# Reshaping a nanobody's interface with an anti-anti-sigma factor

The target was an anti-anti-sigma factor from Vibrionaceae, possibly a single domain of the full protein. The site spanned an exposed β-strand, the neighboring helices and the acidic C-terminal end.

Target sequence: MDCLLGESLEISTVMDAKIQYAEWLKQSSLLRVNASQVSKVDTAGVQLLASLFVSAKQLNVAIELSESSAVLTEAFVTLGLTSVFNDETDG

Starting nanobody (VHH): EVQLVESGGGLVQAGGFLRLSCELRGSVLGFHTRAWFRQAPGKEREFVAGMFRNEPRTEFVKGRFTISRDNAKSTVYLQMSSLKPEDTAIYFCARSLQYRFSSAEEYYHYWGRGTQVTVSS

Predicted structure:
């Protein structure tokens, strides 16, 4: 299932995103999350995205994140969330 | 674009050894299992070894093959020793996006092109 993130992962969009992430987890055993359009993030938006990945692990739903922008990647690192999004590896 | 690139195959004498490499190319994050499968001519593809969350799963080859990884290079290695003619096959690297380990090929979402290993007697 191809899942395109919107431009904003911020407190103003988290309620709608929470509903959407819950629907994705119910509809498919495979989520290909694409972050190519993400240009604005805050802590609330990034933490909600991290909760999607945690939920997918718990539900045994396959999940990947592709085309993460520089702004989103820097947010993962700043918040200490890199291991949530990539658990195979990177010390 | 995400790719799995195998290398290290070739022709070797029985009792010899080879090291296969599987590099993950492309910018992608998620939880991973990387595994090696093989397919001999006229046979179905079979599981050989896997790396599940830094834990090797190689029980089916009785210690002749060892799987390891180099995180800095996004590469998983299959060290093959005591090779036998029956090990002759195309060896494929595969990647599963699910958090659970499985030896079933249907569980794997990305596949390399394969590398030929030929063991002569």

Residues are numbered sequentially along each chain, without an antibody numbering scheme. All structures and binding outcomes here came from prediction, and none was measured in an assay. Each mutant was built on the best design so far, called the template, and compared with it. Substitutions were always in the binder.

## CDR1 and CDR3 along the strand

The first mutant had phenylalanine in place of Leu97, a CDR3 residue resting on the target's Ala62 and Glu64. Its rank was about unchanged, and the template stayed. The ring also reached target Leu30, Arg32 and Ile63, while binder Phe31 lost Ile63. There was apparently room for a ring, but little to gain.

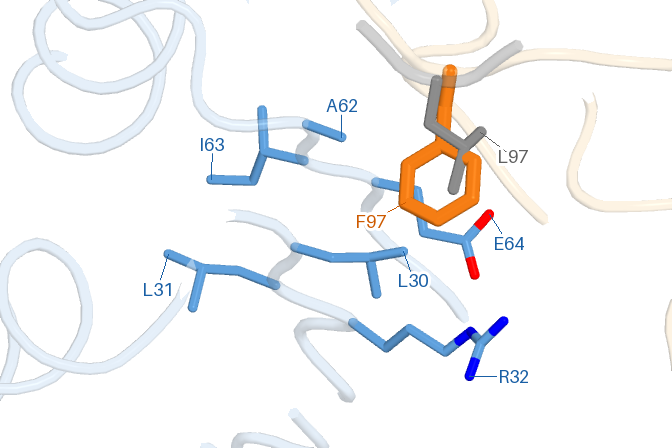
Phenylalanine in place of Leu97 near target Leu30, Ala62 and Glu64, with the old side chain gray, the new one orange and target residues blue. These views use one predicted model apiece and draw its polar contacts as dashes; the text goes by what most predictions agree on, which may be fewer bonds.

Asparagine then replaced His32 in CDR1, which hydrogen-bonded to the target's Asp87 and Glu88 and lay against the latter. The prediction came out level. Asparagine kept only the bond to Glu88, and binder Arg95 lost its salt bridge to target Glu64, suggesting that the lost contacts mattered little.

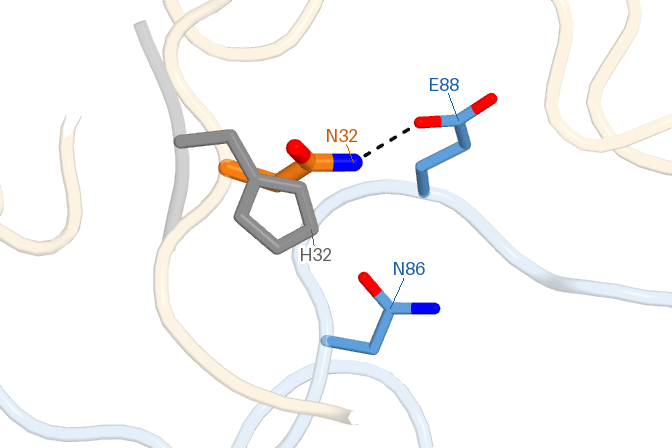
Asparagine in place of His32, beside target Asn86 and Glu88.

Next came lysine in place of His32, tyrosine in place of Arg34 and isoleucine in place of Leu97. The first two had engaged target Glu88, Arg34 through a salt bridge, and the leucine had touched the strand. This mutant ranked lower and had no reliable docked structure. Losing the charge pair may have hurt, but the substitutions could not be separated.

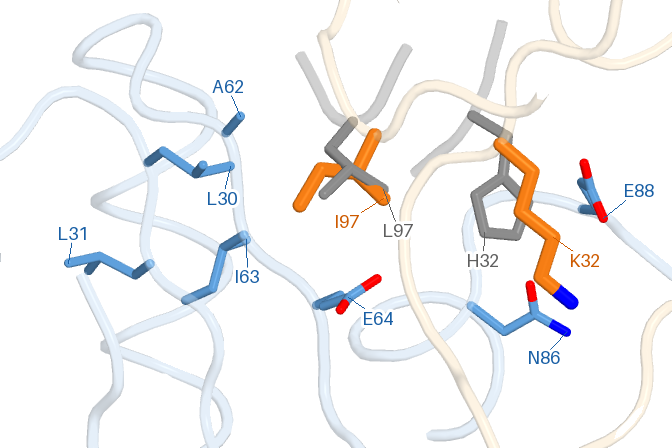
Isoleucine at 97 and lysine at 32, with target Ala62, Glu64 and Glu88.

Another mutant put tyrosine in place of Leu29, alanine in place of Gly30 and histidine in place of Arg100, which touched target Asn60. Leu29 and Gly30 made backbone hydrogen bonds to target Leu65 and Phe85, respectively, and the leucine nestled against Leu65, Phe85 and Asn86. The combination was predicted to destabilize the complex, and its placement was uncertain. Glycine allows backbone shapes that other residues resist, so its loss was one possible cause.

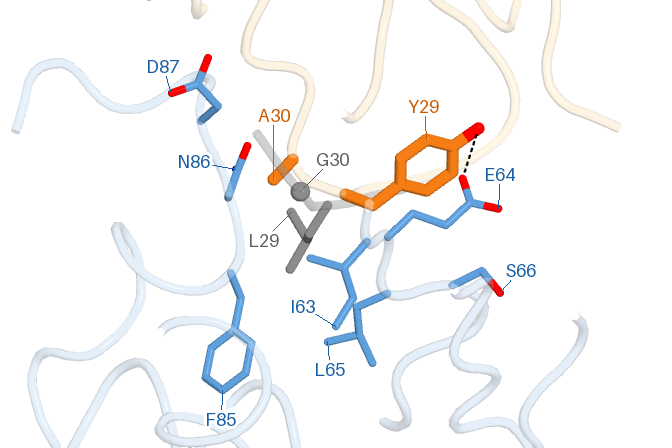
Tyrosine at 29 and alanine at 30, near target Leu65, Phe85 and Asn86.

Asparagine in place of Val28 and lysine in place of Tyr110 altered two partners of target Glu64, the tyrosine being hydrogen-bonded to it. Valine also replaced Leu29, beside target Leu65. The mutant came out behind in the prediction, without a trustworthy binding geometry. Reduced nonpolar cover along the strand might have contributed.

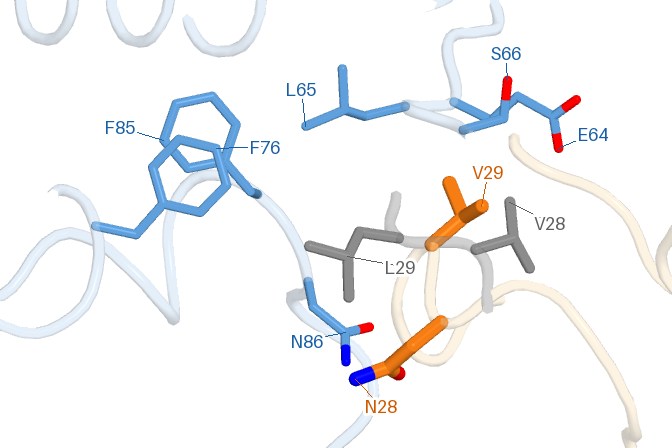
Valine at 29 and asparagine at 28, laid onto the template's pose near target Glu64, Leu65 and Phe85.

Valine in place of Leu29 was also combined with leucine in place of Gly30 and tyrosine in place of Arg95. These positions had supplied the backbone bonds to target Leu65 and Phe85 and the salt bridge to Glu64. The result ranked lower, and the model could not settle on an arrangement. Crowding at position 30 was plausible but unproven.

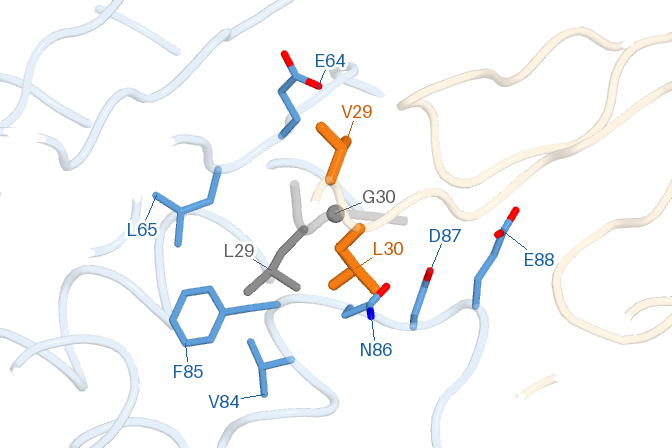
Leucine at 30 and valine at 29, laid onto the template's pose near target Leu65, Phe85 and Asn86.

Tyrosine in place of Leu29, the residue against target Leu65, Phe85 and Asn86, was then tried alone. It was predicted to stabilize the complex greatly and became the template. Tyrosine kept those contacts and reached target Phe76, probably filling the hydrophobic patch more fully. Binder Arg34 and Arg69 gained salt bridges to target Asp87, while Phe31 and His32 loosened their hold. The earlier setback with this tyrosine therefore probably involved its companion substitutions.

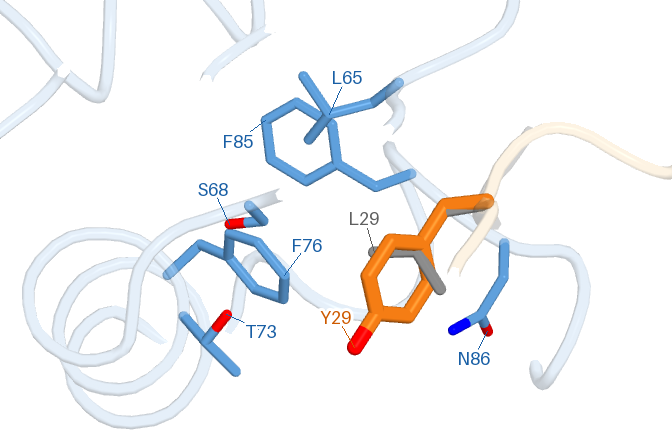
Tyrosine in place of Leu29, among target Leu65, Phe76, Phe85 and Asn86.

With arginine in place of Leu97, which sat on target Ala62 and Glu64, the design fell far behind in the prediction. No dependable structure of the complex emerged. Although Glu64 offered an opposite charge, target Arg32 and Leu30 were also close, and a cation may have suited them poorly.

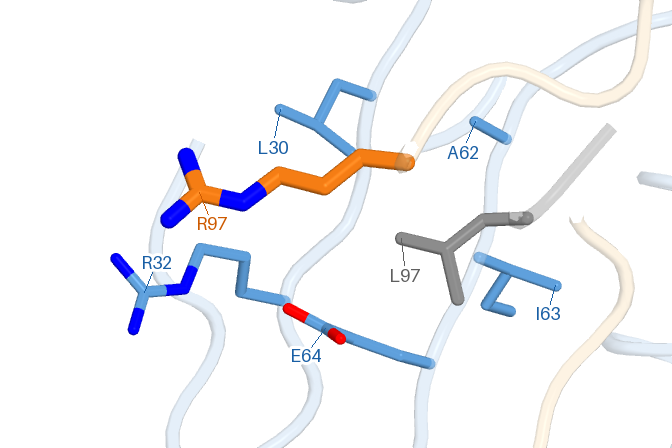
Arginine in place of Leu97, near target Leu30, Arg32 and Glu64.

## CDR2 and the acidic end

Threonine in place of Arg53 shortened a CDR2 side chain that leaned on target Asp87. The ranking hardly moved, so arginine stayed. Threonine only grazed Asp87, suggesting that this contact contributed little in that template.

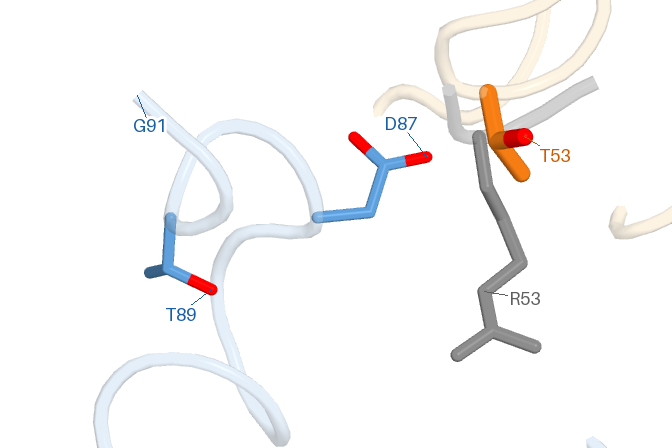
Threonine in place of Arg53, with target Asp87, Thr89 and Gly91.

The next mutant carried threonine in place of Tyr29, glutamate in place of His32 and aspartate in place of Glu106. Tyr29 had occupied the hydrophobic patch, His32 had brushed target Lys57 and Asp87, and Glu106 had no steady partner. It ranked far lower, with no credible docking. A small polar residue in the patch and a negative charge near Asp87 were both reasonable suspects.

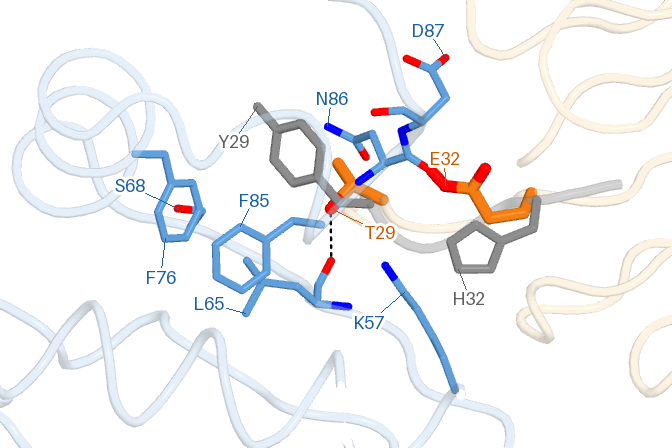
Threonine at 29 and glutamate at 32, near target Leu65, Phe76, Phe85 and Asp87.

Arginine in place of His32 came with tyrosine in place of Phe52 and arginine in place of Asn54. His32 had only skimmed target Lys57 and Asp87, Asn54 had skimmed Asp90, and Phe52 made no lasting contact. The trio came out ahead in the prediction and became the template. Binder Arg32 formed a salt bridge with target Asp87, which Arg34 and Arg69 gave up, and hydrogen-bonded to the backbone of Ile63. Arg54 touched target Gly91, while Tyr52 stayed clear. Added positive charge probably suited this acidic region, although no single substitution could be credited.

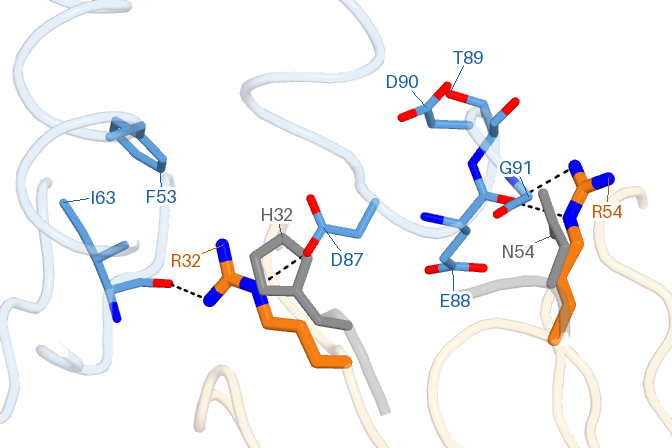
Arginines at 32 and 54, with target Ile63, Asp87, Asp90 and Gly91.

## The strand, the hydrophobic patch and the helix beside CDR3

Isoleucine in place of Leu97, which now touched only target Glu64, was predicted to destabilize the complex severely. Yet isoleucine added contacts with target Leu30, Ala62 and Ile63. Nearby, binder Tyr99 traded target Ala56 and Ile63 for Asn60 and Ala62. Branching close to the backbone, which leucine and phenylalanine lack, may have shifted CDR3 unfavorably.

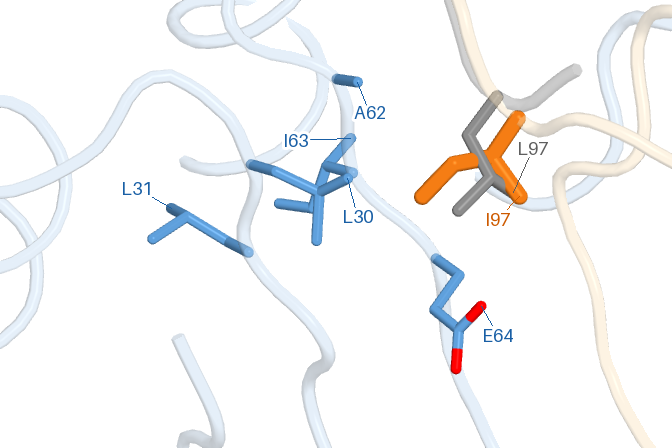
Isoleucine in place of Leu97, against target Leu30, Ala62, Ile63 and Glu64.

Valine then replaced Tyr29, which lay against target Leu65, Phe76 and Asn86. The two designs ranked about equally, and tyrosine was retained. Valine kept the backbone bond to Leu65 and touched Phe85 instead of Phe76. New contacts from binder Ser27 and Val28 to target Glu67 and Ser66 may have compensated. Reaching Phe76 was apparently dispensable in this template.

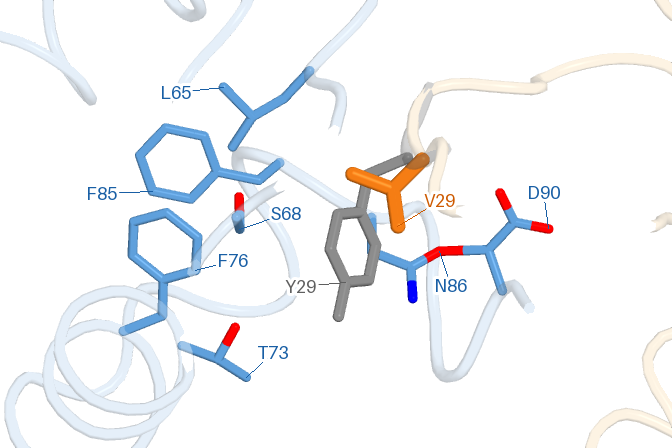
Valine in place of Tyr29, with target Leu65, Phe76, Phe85 and Asn86.

Asparagine in place of Arg34, histidine in place of Arg54 and tryptophan in place of Gln98 followed. Arg34 had a salt bridge to target Glu88, Arg54 touched Gly91, and Gln98 grazed Asn60 and Ala62. This mutant ranked lower. Asn34 had no steady partner, His54 bonded to the backbone of target Thr89, and Trp98 met target Ser29 and Ala62. The new contacts perhaps could not offset the lost positive charge, or Tyr99 again leaving target Ala56 and Ile63.

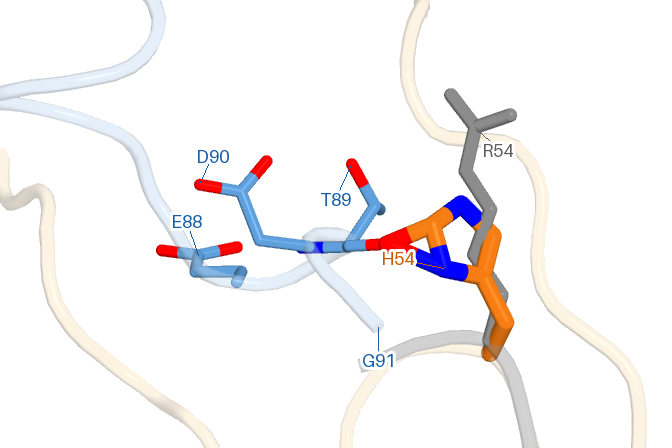
Histidine in place of Arg54, near target Glu88, Thr89 and Asp90.

Tyrosine in place of Phe31, phenylalanine in place of Tyr99 and leucine in place of Tyr110 changed three aromatics together. Phe31 had brushed target Asp87 and Glu88. Tyr99 had bonded to the backbone of target Phe53 while resting on Ala56, Lys57, Val61 and Ile63, and Tyr110 had bonded to target Arg32 and Glu64. The mutant came out far behind in the prediction and could not be placed reliably. Removing the hydrogen-bonding hydroxyls at 99 and 110 was a likely contributor.

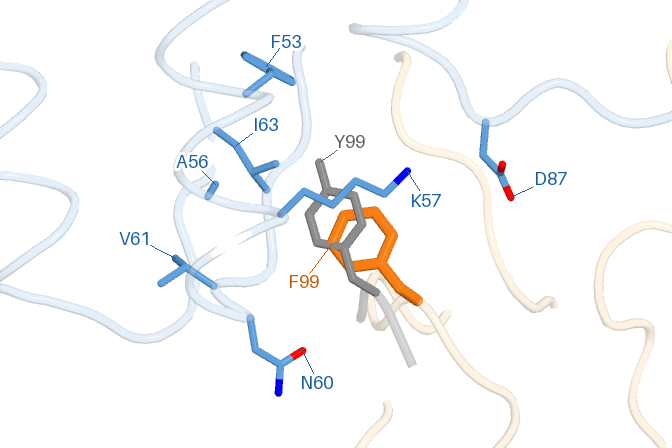
Phenylalanine in place of Tyr99, near target Phe53, Ala56, Lys57 and Ile63.

Leucine in place of Tyr29, in the hydrophobic patch, was joined by asparagine in place of Gln98 and phenylalanine in place of Arg100, both of which had barely reached target Asn60. The set was predicted to stabilize the complex and became the template. Leu29 touched target Leu65, Phe85 and Asn86, Asn98 grazed Ala62, and Phe100 settled against Asn60. That ring may have helped, but its effect was not isolated. Leucine's return suggested that the preference at 29 depended on the surrounding sequence.

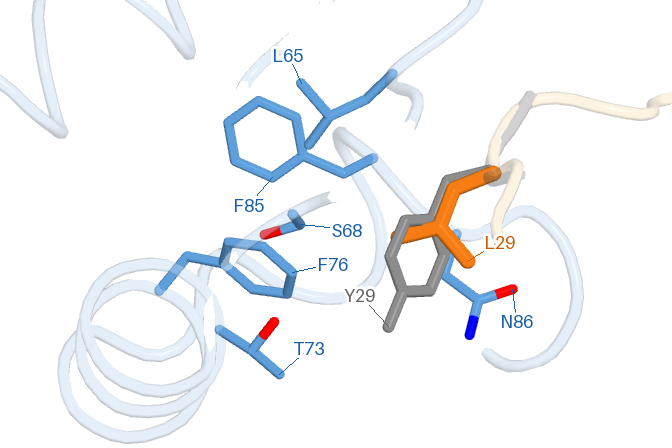
Leucine in place of Tyr29, with target Leu65, Phe76, Phe85 and Asn86.

## CDR1 beside the target's Phe85

Valine in place of Leu29, which touched target Leu65, Phe85 and Asn86, ranked lower on this template. It missed Phe85, and binder Gly30 lost its backbone bond to that residue. Valine had reached Phe85 when it was tolerated earlier, so its shorter side chain was probably adequate only in some loop arrangements.

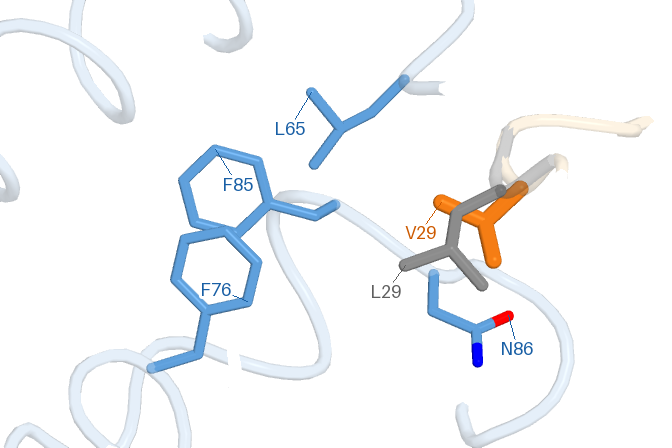
Valine in place of Leu29, near target Leu65, Phe85 and Asn86.

Valine also went in place of Phe31, whose only contact was a light one with target Asp87. The mutant ranked far lower. Val31 had no steady partner, and the bond from binder Gly30 to target Phe85 disappeared. Direct contacts explained little here, and the ring may instead have supported the shape of CDR1.

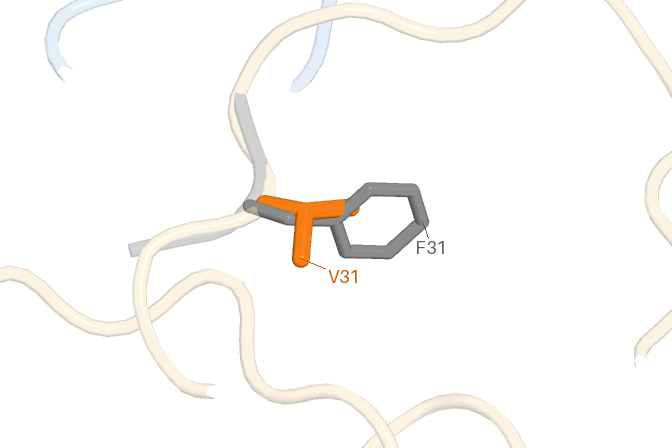
Valine in place of Phe31, with no target residue close enough to be drawn.

Glycine in place of Leu29 was combined with arginine in place of Asn98 and valine in place of Tyr110. The old residues had, respectively, filled the patch, grazed target Ala62, and bonded to target Arg32 and Glu64. A large destabilization was predicted, with no convincing docked structure. Stripping side-chain contacts from both loops was the likely cause.

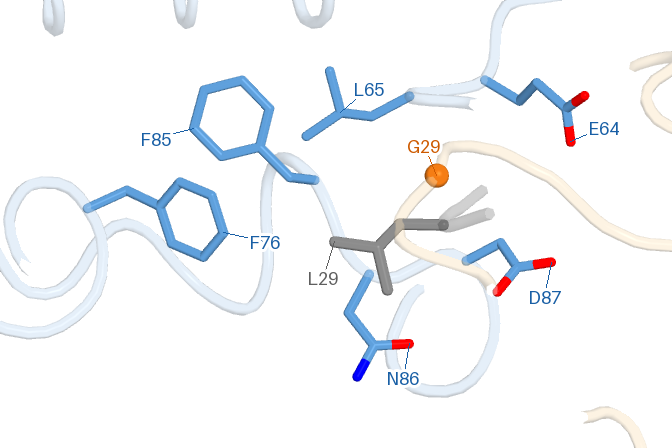
Glycine in place of Leu29, near target Leu65, Phe76, Phe85 and Asn86.

## What the target wants from a binder

The best design overall carried Arg32, Tyr52, Arg54, Asn98 and Phe100, with the original leucine restored at 29. It ranked far higher than the starting nanobody, and its interface was predicted with confidence.

Final sequence: EVQLVESGGGLVQAGGFLRLSCELRGSVLGFRTRAWFRQAPGKEREFVAGMYRREPRTEFVKGRFTISRDNAKSTVYLQMSSLKPEDTAIYFCARSLNYFFSSAEEYYHYWGRGTQVTVSS

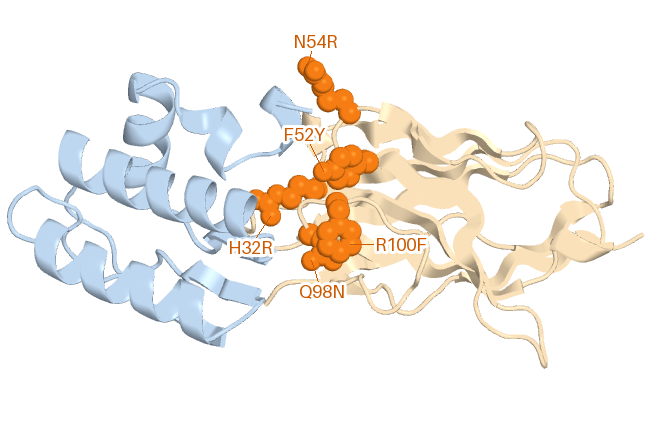
The final complex, with the target pale blue, the binder pale orange and the side chains that differ from the start as orange spheres.

The predictions favored a CDR1 whose backbone bonded to target Glu67, Leu65 and Phe85 through binder positions 27, 29 and 30. They favored leucine or tyrosine at 29, depending on context, and phenylalanine at 31. Glycine at 30 was replaced only in combinations, which ranked lower. Toward the acidic end, they favored arginines at 32 and 54, introduced together, with binder Arg32 and Arg53 finally facing target Asp87.

In CDR3, the favored design kept leucine at 97, where phenylalanine had also been tolerated. It placed Tyr99 against the helix at target Phe53, Phe100 against Asn60, and Tyr110 within hydrogen-bonding reach of target Arg32 and Glu64.

The clearest substitutions to avoid were isoleucine or arginine at 97, valine at 31 and, in the final setting, valine at 29. Combinations that removed Tyr99, Tyr110 or Arg34, or put glutamate at 32, also ranked lower, although the individual effects remained uncertain.